User: The target is protein GrpE from Candidatus Woesebacteria, possibly just one domain of it: MPKRKQKPDQEALILKNQLARALADYDNLSKRVERENAEMHIRVTARVVRQLLPVFDMVSDTQRHLKDAGLAMAMAQLIESLKALGIEQIKAEPGMAFDEALHEAVDSVDDEKRKAGEIVSVALSGWKFVEGPVIRHAKVVVRR

The starting design is an 84-residue minibinder: GDDDDDDDDDDDEEDEILLERFIRKLQKIAKKIRKALRKIEEMLDDAEDDDEDEELEDLLERLKKLLQKALKQLQRVIKELARR

Here is the predicted structure of the unmutated complex.
Amino acid sequence: MPKRKQKPDQEALILKNQLARALADYDNLSKRVERENAEMHIRVTARVVRQLLPVFDMVSDTQRHLKDAGLAMAMAQLIESLKALGIEQIKAEPGMAFDEALHEAVDSVDDEKRKAGEIVSVALSGWKFVEGPVIRHAKVVVRR
Amino acid sequence: GDDDDDDDDDDDEEDEILLERFIRKLQKIAKKIRKALRKIEEMLDDAEDDDEDEELEDLLERLKKLLQKALKQLQRVIKELARR
């Protein structure tokens, strides 16, 4: 008379433990993949934006020569597509306080209309992730 | 027999969806660059007909070259991502 086998209960317990281990490994891998994907997203997005910055700089610098409304709309649509990647233009205007986290001072001047440490002019636009690092600081001239 | 260690469909599907969505956003940017390039070519044709502003023509040619370079680099990035 063969011995009674408890193999089905042991197999179920073994499978349950294997499943629990696999689920834990999957969860850890999933968290690592999410982190790596977020880091890749930031790196790739910044690379793409940096390729387009000379275009935006040129359009902004010479806008009196580039008065075509169709080109302006095409540029705005391109910028909107970039914003879908989670970026925004850094706020920098004359009269705003200089913020080292967002702005890079490339020159300083005396200006009776400004307080010391205020932005006098914007030399180059800056770009950052909405919730993330700066891609390029806004380059500004500050009041001495 | 064959042991399936993991159900790759769930894990791979989520990763593929996120990566594919990101690639599609990059492709939309490439499409917008091509649209801007077509507009610049139109403006260059118009500027040649008027022959009044050589500085504008020079700026448009430089802008075109910058966009072409950006498009080439973006297409390379998209191709690199698609290989993963």

Where do they meet?

Model: The binder's two helices lie against a mostly helical, largely hydrophobic surface. The first reaches target M40, H41 and V44 and the stretch from D68 to L85, while the second follows target R47 through L66. Every structure and binding outcome here is a prediction from a modelled interface, with nothing measured.

User: In the first round, is the E14W+L67F variant a weaker or stronger partner for the target?

Model: Far weaker, by prediction. Binder E14 has no steady target contact, while L67 rests against target V55. With both changes, the binder cannot be placed reliably on the target. A rigid ring may fit poorly where leucine sits, but the two changes cannot be judged separately. The starting sequence remains the working design.

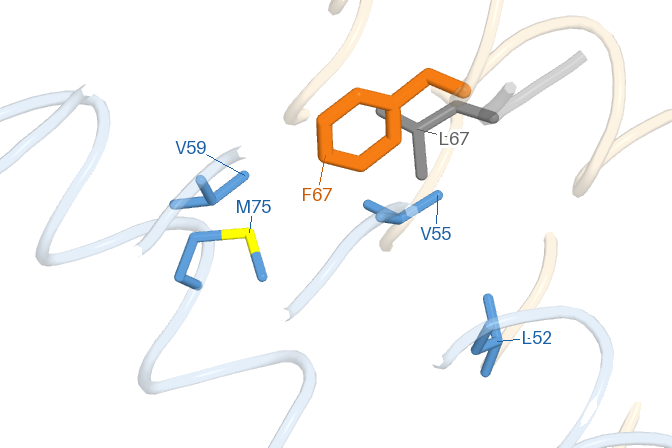
L67F is shown near target L52, V55, V59 and M75, with the old side chain gray, the new one orange and target residues blue. Throughout, dashed lines are the polar contacts of just the one model drawn; the text follows the consensus of the predictions, so the two can differ.

User: What happens to binding when the binder carries F22K+L66I?

Model: Predicted binding deteriorates sharply. Binder F22, in the first helix, covers target M40, H41, V44 and L85, and binder L66, in the second, meets target P54, V55 and M58. The variant has no dependable bound structure. Putting a charge into a largely nonpolar patch is a plausible cause, though the differently branched isoleucine could contribute. Neither change is kept.

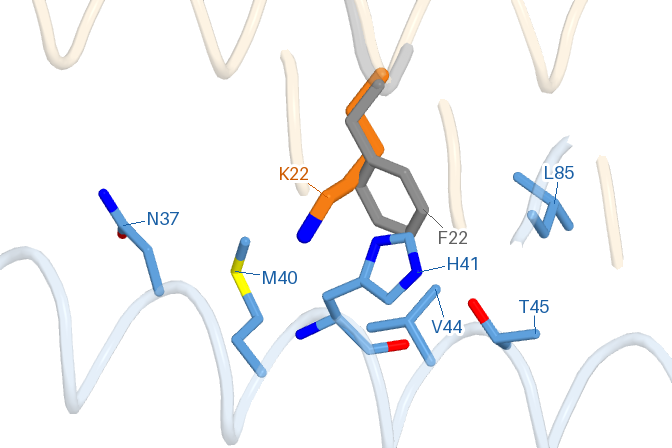
F22K is laid onto the earlier design's pose, near target M40, H41, V44 and L85.

User: Hypothetically, would L74A make this binder worse at binding or better?

Model: Much worse, the predictions say. L74, in the binder's second helix, sits against target V48, and with alanine no convincing complex forms. Alanine suits helices well, so the likelier problem is a gap left by the missing hydrophobic bulk. Leucine stays.

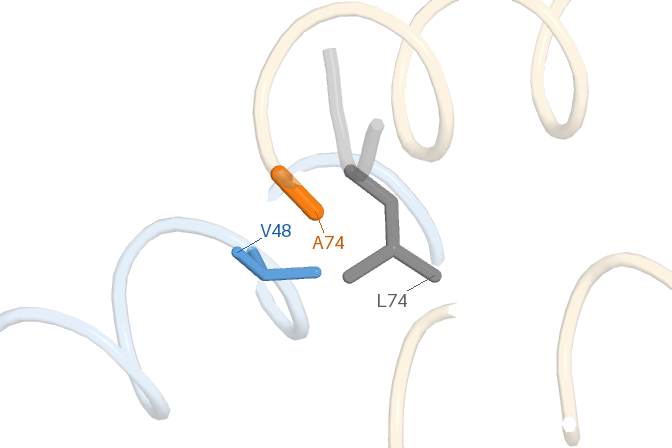
L74A is shown beside target V48.

User: How does R84L look for binding?

Model: Unremarkable, with predicted binding about unchanged. R84, the binder's last residue, only grazes target M40, and leucine makes no lasting contact. A hydrophobic side chain presumably offers little without a surface to settle on. The working design keeps arginine.

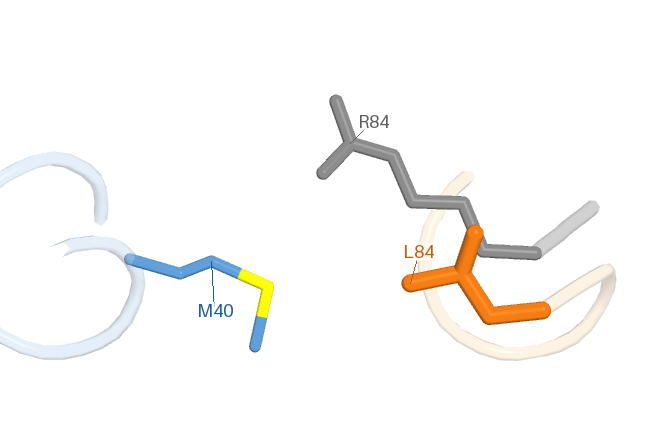
R84L is shown with target M40.

User: Does D11E improve binding to the target?

Model: No, it is predicted to be roughly neutral. Position 11 lies in the acidic opening stretch of the binder's first helix, and neither residue holds a target contact in this comparison. The change preserves the charge and adds just one carbon. It is not carried forward.

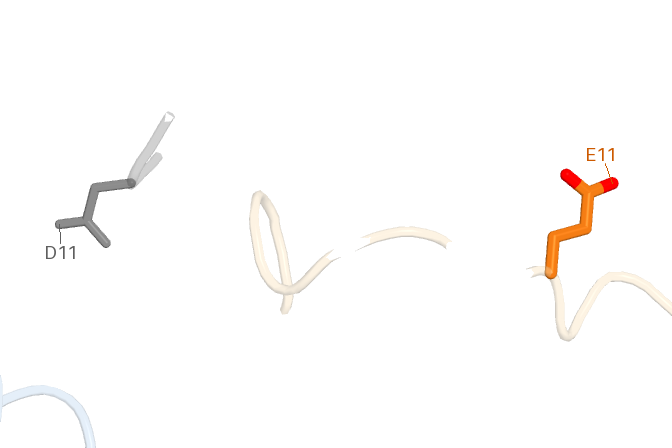
D11E is shown with the old binder laid onto the new pose and no target residue close enough to draw.

User: Is the E80G variant a weaker or stronger partner?

Model: Far weaker, it appears from the modelling. Binder E80 only brushes target R47, yet the glycine variant has no reliable placement. So slight a contact hardly explains the loss. Flexible glycine may loosen the end of the second helix, and removing a negative charge near arginine may add to the cost. E80 stays.

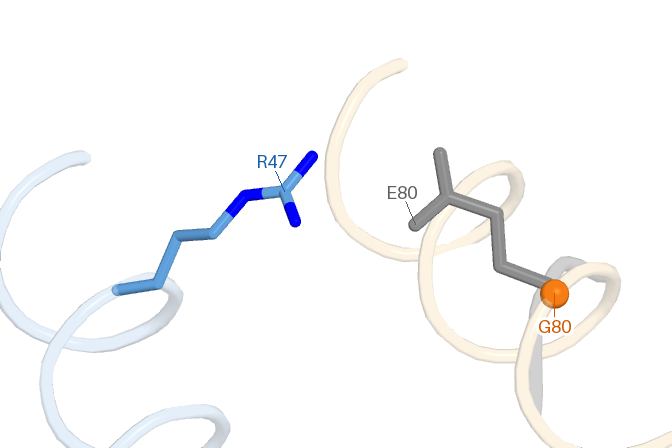
E80G is shown beside target R47.

User: What happens when the binder carries I40L+R62F?

Model: Binding is expected to deteriorate greatly. Binder I40 touches target L71 from the first helix, and R62 lies against target M58 from the second. The variant's position is too uncertain to read new contacts. Both replacements are hydrophobic, like those partners, so altered shape or the lost charge may be responsible. The pair is dropped, with neither change singled out.

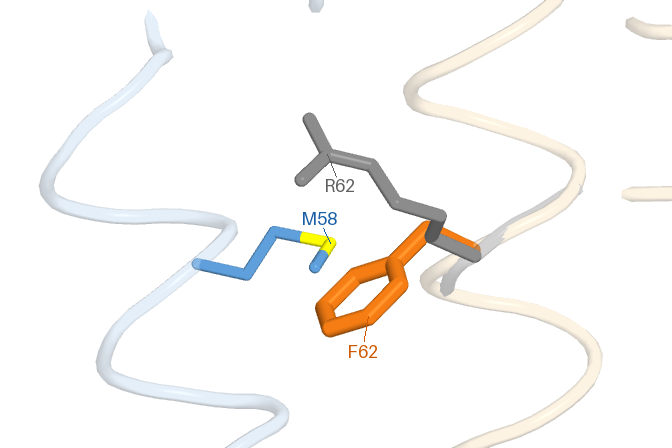
R62F is laid onto the earlier design's pose, beside target M58.

User: Would K32P make this binder worse or better?

Model: Much better, by prediction. Like the lysine, proline in the binder's first helix meets target Q77 and L78. Elsewhere, binder I29 trades target S81 for L78, and binder L56 gains target L66. Binder L66 and A70 lose target V55 and L52, respectively.

These shifts do not clearly explain so large a gain. Proline usually disrupts helices, but here its compact ring or a slight bend may seat the binder better. K32P enters the working design.

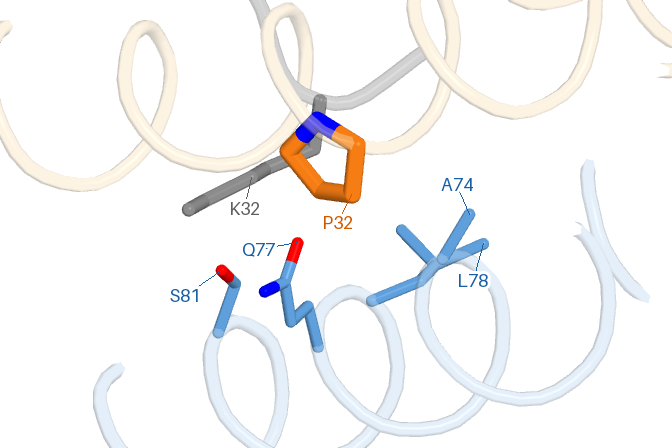
K32P is shown with target A74, Q77, L78 and S81.

User: How does A36R look on that background?

Model: Poor; predicted binding falls steeply. A36, a turn beyond the binder's proline, lies just within reach of target L71, A74 and M75. With arginine, no trustworthy bound arrangement emerges. The light contact probably marks a tight, nonpolar space that cannot house a long, charged side chain. Alanine stays.

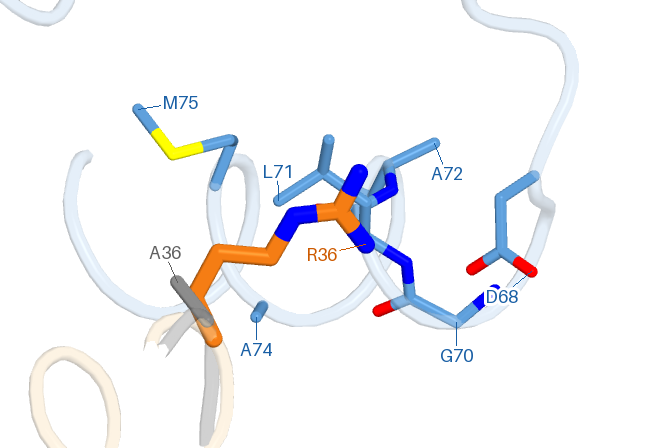
A36R is laid onto the earlier design's pose, among target residues including L71, A74 and M75.

User: Is the I29M+L56F variant a weaker or stronger partner?

Model: Apparently neither, as modelled. Methionine at binder position 29 keeps target L78, L82 and L85 and adds V48 and S81. Phenylalanine at 56 meets target L66, as leucine does. Among other gains, binder K25 forms a hydrogen bond to the backbone of target A84. The pair seems tolerated, but its extra contacts bring no clear benefit, and it is not adopted.

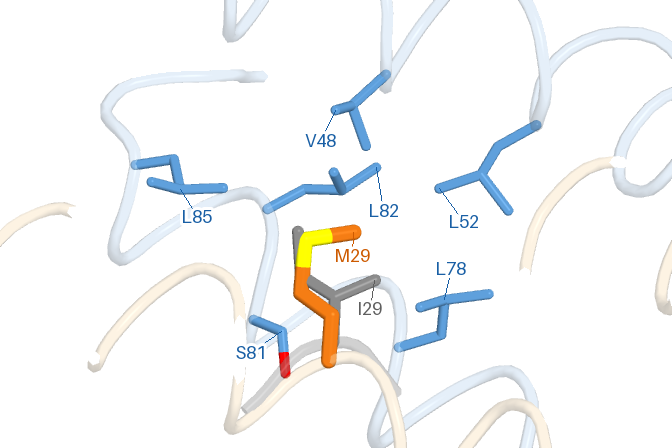
I29M is shown with target V48, L52, L78, S81, L82 and L85.

User: What happens to binding with Q73L?

Model: It is predicted to deteriorate. Q73, in the binder's second helix, rests against target Q51. Leucine keeps that contact and adds target R47, while binder K39 and K69 pick up packing against target D68 and Q51, respectively. These gains do not explain the decline, though polar neighbours may simply suit glutamine better. Q73 stays.

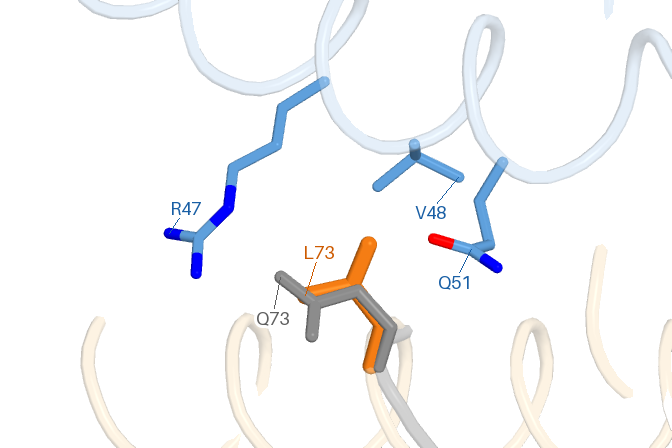
Q73L is shown with target R47, V48 and Q51.

User: Hypothetically, would L81F make binding worse or better?

Model: Far worse, as computed. L81, near the end of the binder's second helix, touches target V44. Phenylalanine also reaches target M40 and H41, and although a few contacts appear elsewhere, binder L63 loses target V55. The larger ring may crowd the patch that binder F22 already occupies and shift the helix. The change is discarded.

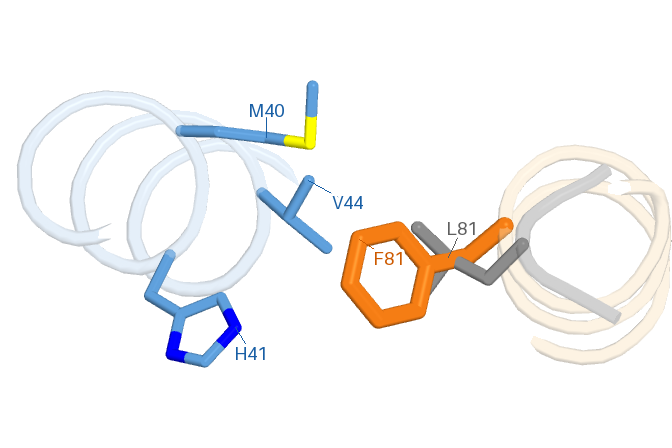
L81F is shown with target M40, H41 and V44.

User: How does F22H look for binding?

Model: Poor, with a large predicted loss. Of the phenylalanine's partners, target M40, H41, V44 and L85, histidine retains only H41. New contacts along the binder's second helix do not compensate. This round isolates position 22 and suggests that the patch needs a large nonpolar side chain, which also fits the earlier lysine variant. F22 stays.

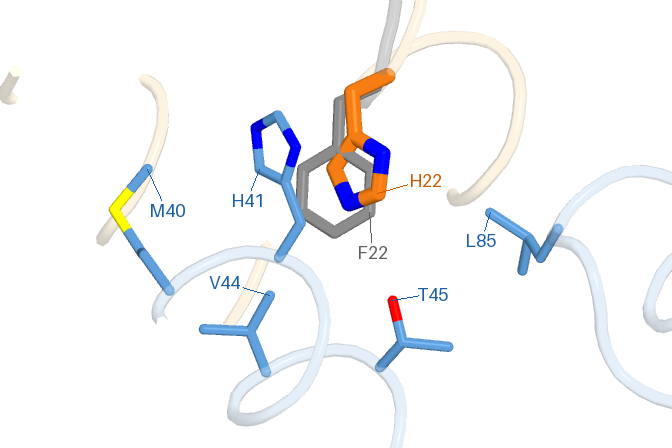
F22H is shown with target M40, H41, V44, T45 and L85.

User: Does I29L+L59M improve binding?

Model: Yes, predicted binding improves. Leucine at binder position 29 keeps target L78, L82 and L85 and adds S81. Methionine at 59 keeps target T62 and adds M58, and binder V77 gains target V48. Leucine favors helices more than isoleucine does, and flexible methionine reaches farther than leucine, so either or both could refine the fit. Both join K32P in the working design.

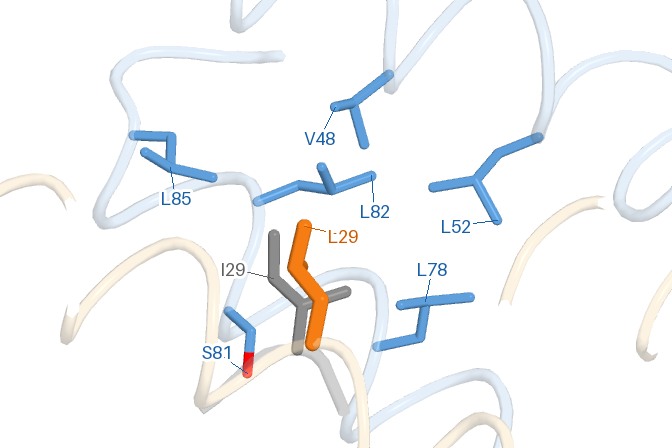
I29L is shown with target V48, L52, L78, S81, L82 and L85.

User: Is the L26Y+R62N variant a weaker or stronger partner?

Model: Much weaker, the modelling suggests. Binder L26 touches target L85. Tyrosine keeps that contact, lies against target V44 and T45, and forms hydrogen bonds to target H41 and T45. However, binder F22 loses target V44 and L85, so the tyrosine may displace its neighbour. Asparagine at binder position 62 still meets target M58, but losing arginine's length and charge could also matter. Neither is kept.

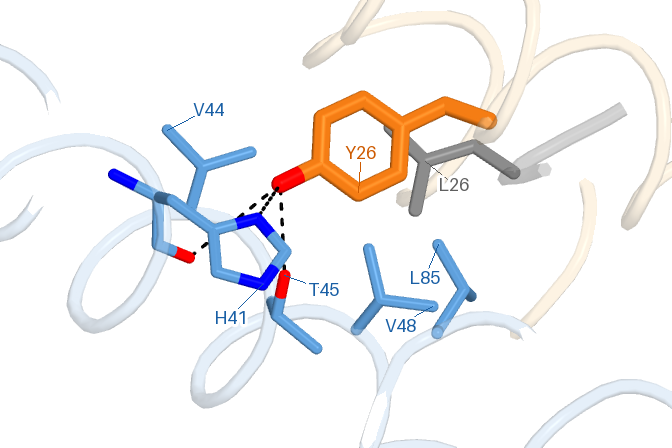
L26Y is shown with target H41, V44, T45, V48 and L85.

User: What happens when the binder carries P32Q?

Model: Binding is expected to deteriorate. Glutamine meets target Q77 and L78 just as proline does. However, binder L29 leaves target L78 and L85 for L52, and binder V77 loses target R47, while binder A70 gains target Q51 and L52. Since lysine and glutamine both trail proline despite sharing its partners, proline probably helps through how it positions the helix. P32 stays.

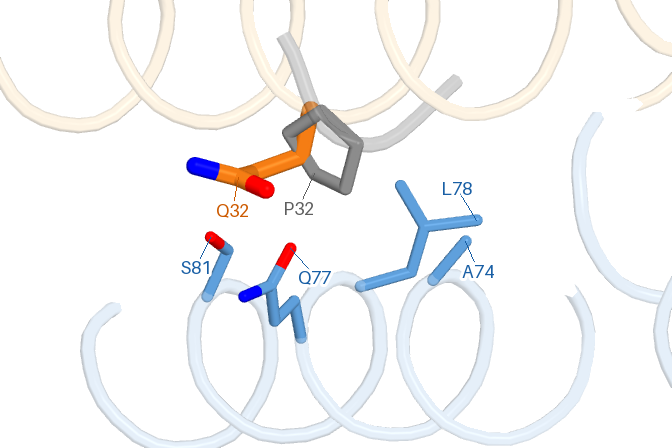
P32Q is shown with target A74, Q77, L78 and S81.

User: Which design comes out best overall?

Model: The one carrying I29L+K32P+L59M, which is predicted to bind far better than the start and has a confidently modelled interface. Its sequence is: GDDDDDDDDDDDEEDEILLERFIRKLQKLAKPIRKALRKIEEMLDDAEDDDEDEELEDMLERLKKLLQKALKQLQRVIKELARR

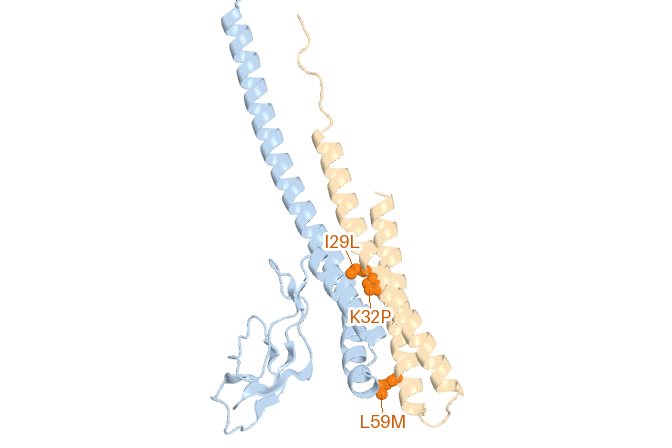
The final complex is shown with the target pale blue, the binder pale orange and the side chains of I29L+K32P+L59M as orange spheres.

User: What does this target want from a binder?

Model: The predictions favor closely fitted hydrophobic side chains along both helices. On the binder's first helix, that means F22 on the patch around target V44, L26 and L29 by target L85, proline at 32 against target Q77 and L78, and a small residue at 36. On the second, binder M59, L63, L66 and L67 cover target P54 through T62, while binder L74, V77 and L81 cover target V48 and V44. The support for L29 and M59 applies to them as a pair.

Polar residues complete the modelled interface. Binder Q73 sits by target Q51, and binder K39 and E80 form salt bridges with target D68 and R47. Binder K25 and D11 make hydrogen bonds to the target's A84 backbone and Y26, respectively.

The predictions disfavor polar residues at binder position 22, arginine at 36, leucine at 73, shrinking 74, glycine at 80 and an aromatic ring at 81. Aromatics at 26, 62 and 67 are suspect too, though each appears only in a paired change. Added contacts alone are a poor guide, especially when they come at the expense of existing hydrophobic packing.